User: An arginine on a target helix lies among two aspartates, a tyrosine and an alanine of a 70-residue minibinder. The target is a DUF465 domain-containing protein from Methylocella.

Target: MLHKIGNLRARREEIALLVRHSEDDLTEARNSPALGGRSRSILLQLERRLHANRKDLAALDAQLATAPKSSEAVER

Starting binder: SEDELFDIFMRYLSAMFQAAERGPEALRRLAEEIREEASRIRAGLGPDDADYFGALVNFVIERIERLIAQ

Predicted starting complex, target first:
């Protein structure tokens, strides 16, 4: 159980980093003239990636919220 | 396909974040590598795909240049 919780926390940190990167990517893309007439399709793809990453993060946070925090979590 | 080109673009963005941690010289090297690889990829694309990928590459390069200027 504790080993599985540690793995969930490691995955959560990894996905949180992907969310931060996806947010920065989208912010830069919204402000970039380089995309020109392609900006709408590229923004949609970046928004999809951000949404997927946020969904994964929320799911991991929900799993961790129901898990024991430490070995003491099994106390009555 | 555009999905494959977008995946390459995402690799460039990931490499950019890693290079930014190392500093401006790493960012300059990455920009050169991206230009070289992107030139080879564009040479094999049809006009629409080349235009699409060109926009993605320009975005990454301009973003790298801004990070170097900081």
């Amino acid at each position: 159980m504790l080993h599985k919780i540690g793995n969930l926390r490691a995955r959560r940190e990894e996905i949180a980093l992907l969310v931060r990167h996806s947010e920065d990517d989208l912010t830069e893309a919204r402000n970039s003239p380089a995309l020109g007439g392609r900006s709408r399709s590229i923004l949609l793809q970046l928004e999809r990636r951000l949404h997927a990453n946020r969904k994964d993060l929320a799911a991991l946070d929900a799993q961790l919220a129901t898990a024991p925090k430490s070995s003491e979590a099994v106390e009555r | 396909s555009e999905d494959e080109l977008f995946d390459i673009f995402m690799r460039y963005l990931s490499a950019m974040f890693q290079a930014a941690e190392r500093g401006p010289e790493a960012l300059r090297r990455l920009a050169e590598e991206i230009r070289e690889e992107a030139s080879r990829i564009r040479a094999g694309l049809g006009p629409d795909d080349a235009d699409y990928f060109g926009a993605l590459v320009n975005f990454v390069i301009e973003r790298i240049e801004r990070l170097i200027a900081q």

Model: That is the target's Arg38. All structures and outcomes here are computed predictions for the interface, not measurements.

User: Is changing binder aspartate 51 to phenylalanine, alanine 55 to tyrosine and arginine 63 to proline likely to strengthen binding?

Model: No, it probably weakens it greatly, and no reliable pose emerges. The salt bridges from Asp51 to target Arg38 and Arg63 to target Asp25 cannot form, and proline may disrupt binder helix 3.

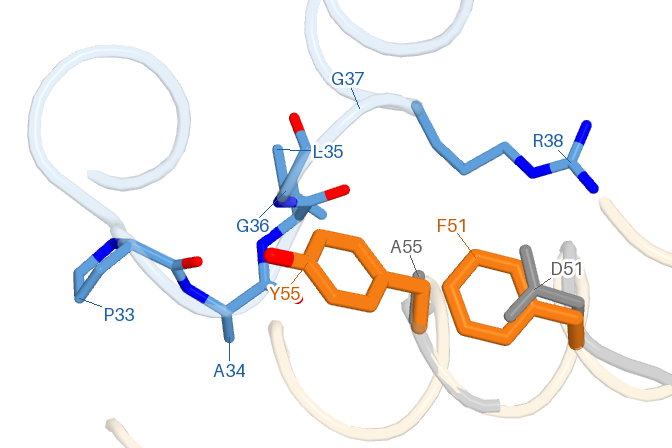
Aspartate 51 to phenylalanine and alanine 55 to tyrosine, overlaid on the earlier pose near target Arg38 (old side chains gray, new orange, target blue). Each close-up shows one of several predicted models, with close polar atoms joined by dashes; a bond that most other predictions lack is treated as absent in the text.

User: Say whether leucine 13 to isoleucine raises binding.

Model: It doesn't; predicted binding is flat. Leucine rests against target Asp25 while isoleucine only grazes it, suggesting this contact matters little.

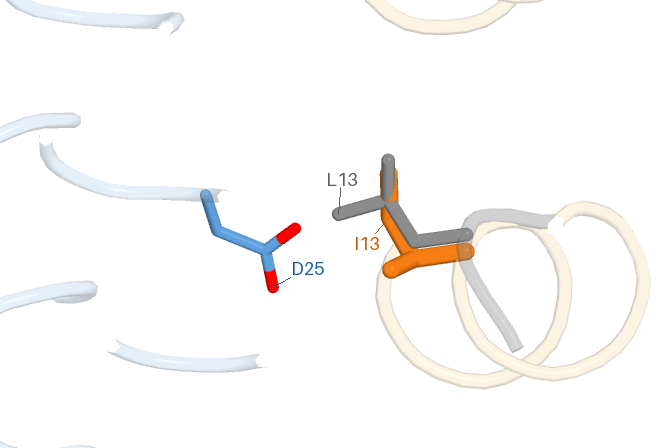
Leucine 13 to isoleucine, beside target Asp25.

User: If we change aspartate 3 to asparagine, phenylalanine 17 to leucine and alanine 55 to arginine, do we lose affinity?

Model: Yes, predicted affinity falls. Position 3 stays peripheral, while Leu17 keeps target His21 but loses Asp25. Arg55 hydrogen-bonds to the target's Leu35 backbone but brings positive charge near Arg38, which may repel it.

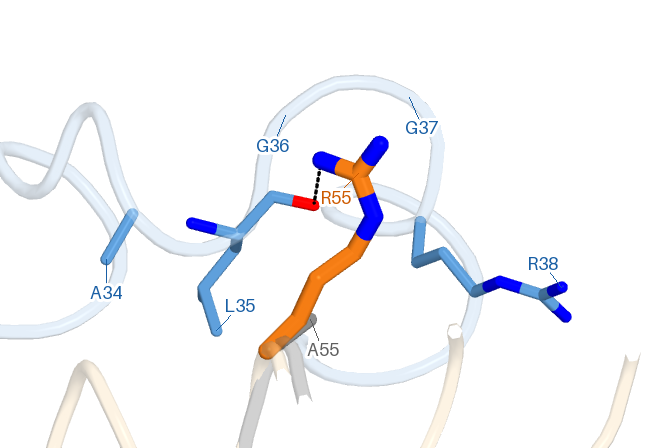
Alanine 55 to arginine, near target Leu35 and Arg38.

User: Report the expected outcome of arginine 66 to lysine.

Model: Likely improved, making this the running best. Both side chains form a salt bridge with target Glu28, so the gain may lie elsewhere: binder Asp3, Met10 and Ser14 pick up target Gln45, Leu46 and Leu18 respectively, although binder Leu13 and Ala55 lose contacts.

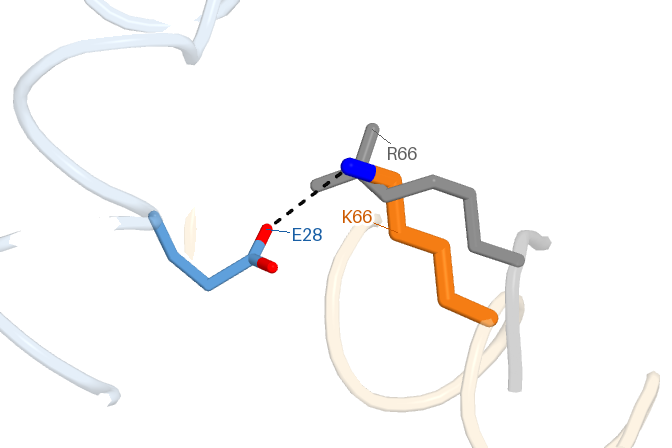
Arginine 66 to lysine, beside target Glu28.

User: Where does a variant with arginine 11 to methionine, leucine 56 to phenylalanine and arginine 63 to asparagine stand?

Model: Far behind the running best in predicted binding, with no dependable pose. Arg11 hardly reaches the target, so likelier causes are losing Arg63's charge beside target Asp25 or crowding target Ile42, where the leucine sits.

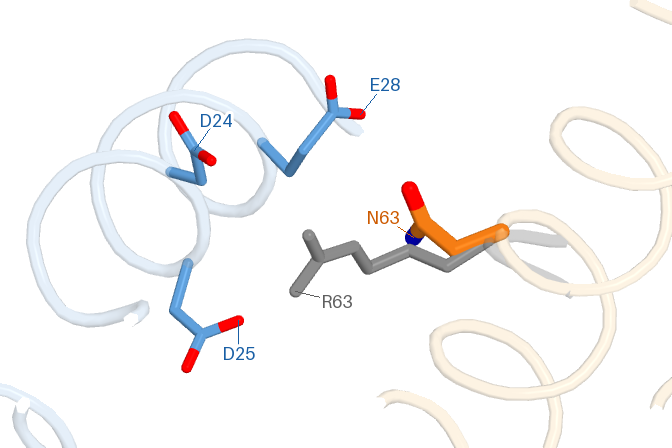
Arginine 63 to asparagine, overlaid on the earlier pose near target Asp24, Asp25 and Glu28.

User: Is changing aspartate 7 to glutamate, serine 14 to aspartate and phenylalanine 17 to arginine neutral?

Model: No, it is predicted to be beneficial, and all three carry forward. Glu7 keeps the salt bridge to target Arg49, while position 14 lets go of target Glu14 and Leu18. Where phenylalanine only makes packing contacts, Arg17 hydrogen-bonds to the target's His21 backbone and pairs with Asp25. That charge match plausibly helps, though it is not isolated.

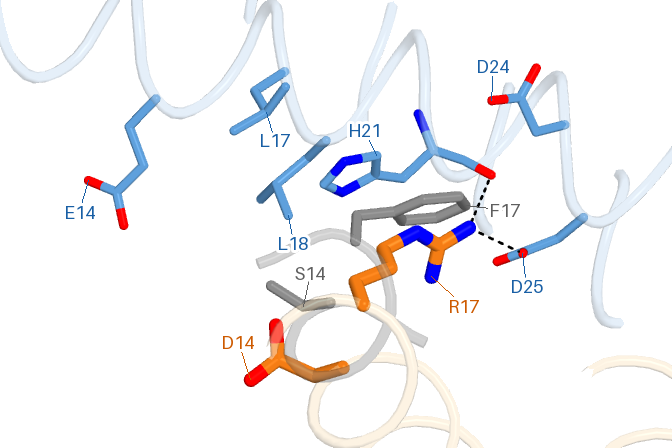
Phenylalanine 17 to arginine and serine 14 to aspartate, near target Leu18, His21 and Asp25.

User: Is changing glutamate 7 to aspartate, arginine 17 to glycine and phenylalanine 59 to serine likely to strengthen binding?

Model: No, it probably weakens it greatly, leaving the pose uncertain. Aspartate 7 reaches target Arg49 in earlier designs, so suspicion falls on losing Arg17's salt bridge and Phe59's ring, which covers target Glu28, Ala29, Ser32 and Leu35.

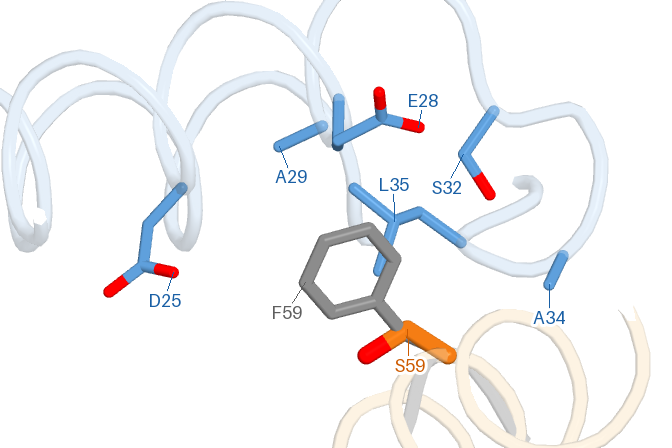
Phenylalanine 59 to serine, overlaid on the earlier pose near target Glu28, Ala29, Ser32 and Leu35.

User: Say whether aspartate 3 to glutamate raises binding.

Model: It doesn't; modelled binding is about the same. Aspartate merely brushes target Gln45, and glutamate finds no lasting partner.

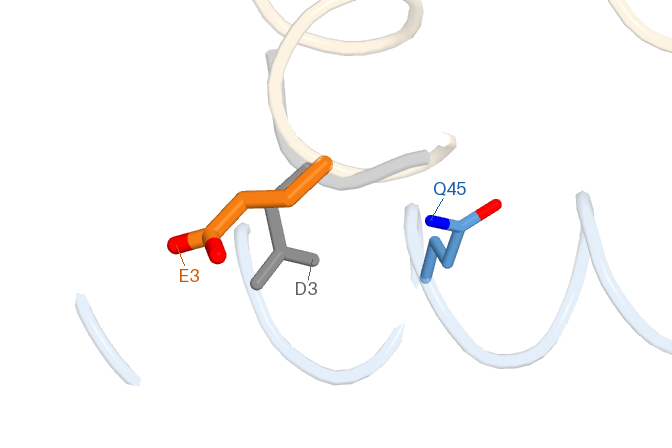
Aspartate 3 to glutamate, near target Gln45.

User: If we change arginine 63 to alanine, do we lose affinity?

Model: Yes, predicted affinity falls sharply. Alanine gives up the salt bridge to target Asp25 and the packing against Glu28, and binder Glu62 loses its hydrogen bond to target Ser32. Position 63 looks like an anchor.

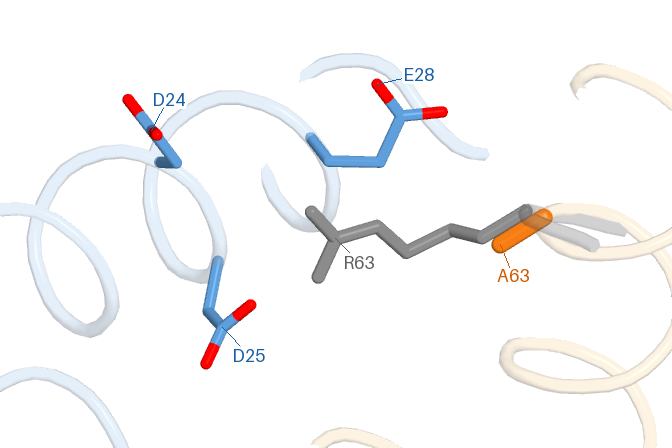
Arginine 63 to alanine, near target Asp24, Asp25 and Glu28.

User: Report the expected outcome of aspartate 3 to proline, methionine 10 to glutamine and arginine 29 to glutamate.

Model: Likely comparable to the running best. Glutamine lies against target Arg49 as methionine does, and positions 3 and 29 make little or no contact either way.

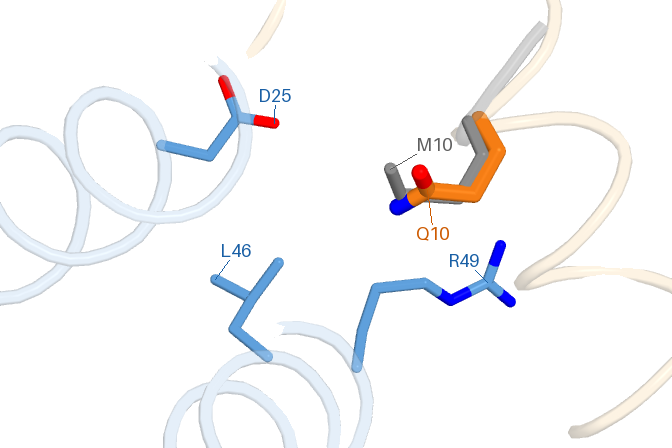
Methionine 10 to glutamine, near target Leu46 and Arg49.

User: Where does the asparagine 58 to glycine variant stand?

Model: Level with the running best in predicted binding. Either residue only skims target Ala34, so there seems little to lose.

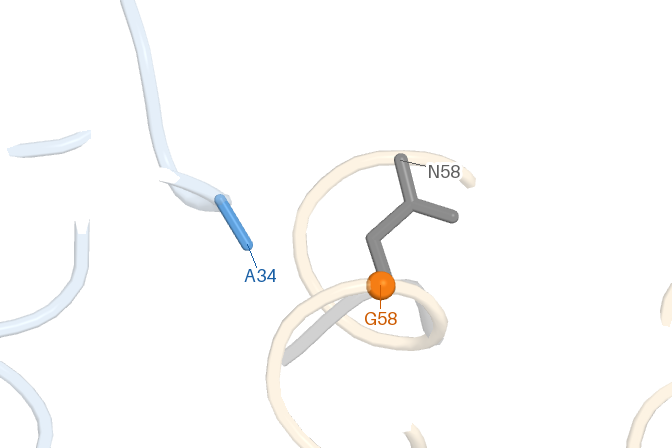
Asparagine 58 to glycine, beside target Ala34.

User: Is tyrosine 52 to alanine a neutral change?

Model: No, it is expected to be detrimental. Alanine still meets target Arg38, but loses the tyrosine's contact with Ile42 and hydrogen bond to Gln45. Binder Asp48 also loses its salt bridge to target Arg38.

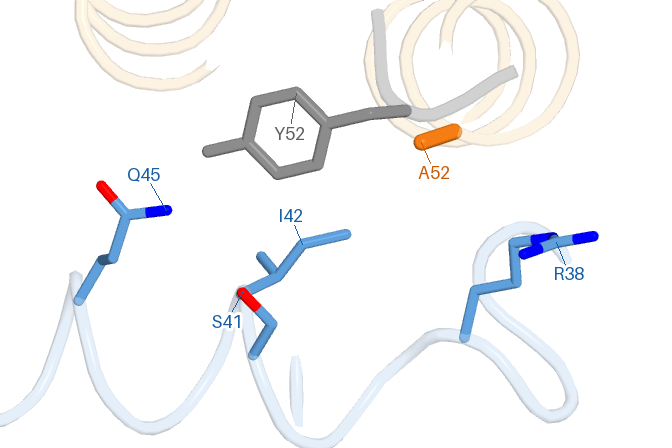
Tyrosine 52 to alanine, near target Arg38, Ile42 and Gln45.

User: Is phenylalanine 6 to aspartate likely to strengthen binding?

Model: No, it probably weakens it. The ring lies on target Gln45 and Leu46, whereas aspartate hydrogen-bonds to target Ser41 and meets Ile42. The binder appears to shift, gaining some packing but losing its salt bridges from Glu7 to target Arg49 and Asp48 to target Arg38.

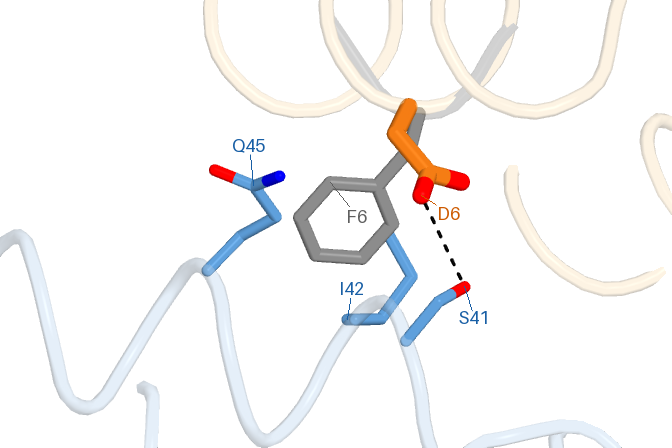
Phenylalanine 6 to aspartate, with the old binder overlaid on the new pose near target Ser41, Ile42 and Gln45.

User: Say whether changing leucine 56 to phenylalanine, phenylalanine 59 to histidine and glutamate 62 to lysine raises binding.

Model: It doesn't; it lowers predicted binding. Phe56 scarcely meets target Ile42, and His59 loses target Ala29. The histidine gains a hydrogen bond to target Ser32 as position 62 loses its own. Poorer nonpolar packing may be responsible, but no single change can be blamed.

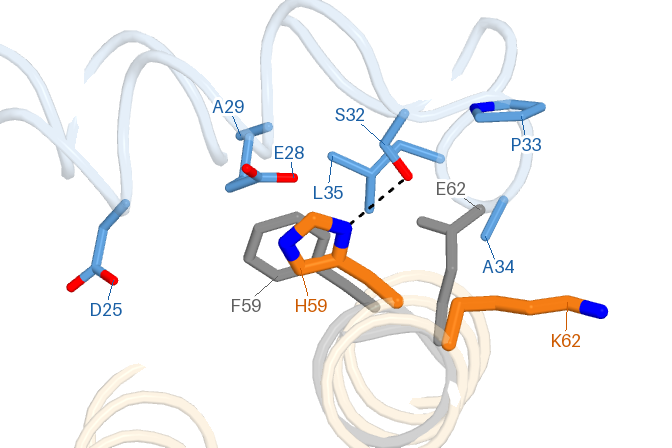
Phenylalanine 59 to histidine and glutamate 62 to lysine, near target Ala29, Ser32 and Leu35.

User: If we change arginine 63 to tyrosine, do we lose affinity?

Model: No, predicted affinity is kept, though arginine stays in the running best. Tyrosine replaces the salt bridge to target Asp25 with a hydrogen bond and still lies against Glu28. Reach and hydrogen bonding may therefore matter more than charge here.

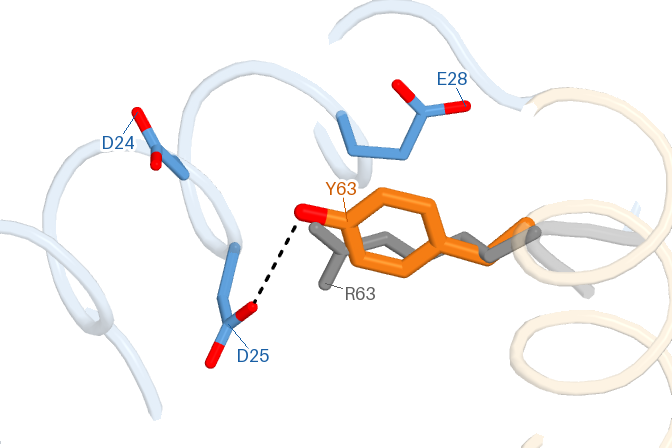
Arginine 63 to tyrosine, near target Asp24, Asp25 and Glu28.

User: Report the expected outcome of phenylalanine 9 to alanine with methionine 10 to valine.

Model: Likely improved, and both carry forward. Position 9 gives up a faint contact with target Leu46, while valine keeps methionine's contact with target Arg49. Binder Arg17 and Arg63 gain salt bridges to target Asp24, and binder Asp3 replaces Tyr52 in hydrogen-bonding to target Gln45. The smaller side chains may let the helices settle differently.

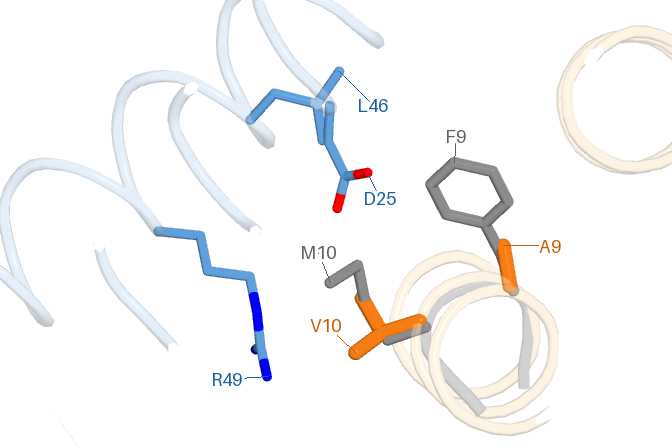
Methionine 10 to valine and phenylalanine 9 to alanine, near target Leu46 and Arg49.

User: Which design is best overall?

Model: That last variant, predicted to bind far better than the start. It carries Glu7, Ala9, Val10, Asp14, Arg17 and Lys66.

Final binder: SEDELFEIAVRYLDAMRQAAERGPEALRRLAEEIREEASRIRAGLGPDDADYFGALVNFVIERIEKLIAQ

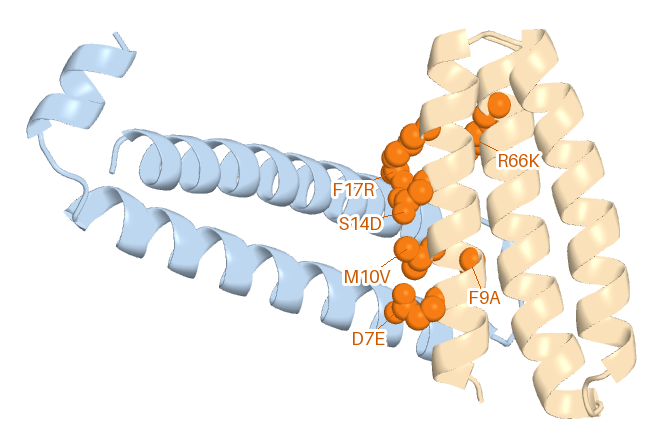
The final complex, target pale blue and binder pale orange, with side chains that differ from the start as orange spheres.

User: What does this target want from a binder?

Model: The predictions favor matched charges around aromatic packing. The target's acidic Asp24, Asp25 and Glu28 suit binder Arg17, Lys66 and a long hydrogen-bond donor at 63, either arginine or tyrosine. Target Arg38 pairs with binder Asp48 and Asp51, and target Arg49 with an acid at 7.

Binder Phe6, Tyr52, Leu56 and Phe59 cover the target's nonpolar Leu35, Ile42 and Leu46. Smaller residues at binder positions 9 and 10 are favored together, while 3, 13 and 58 tolerate the changes tried.

The predictions argue against alanine at 52 or 63 and aspartate at 6. Less certainly, because the changes come in groups, they disfavor polar replacements for Phe59, extra bulk at 56, proline within helix 3 and positive charge beside target Arg38.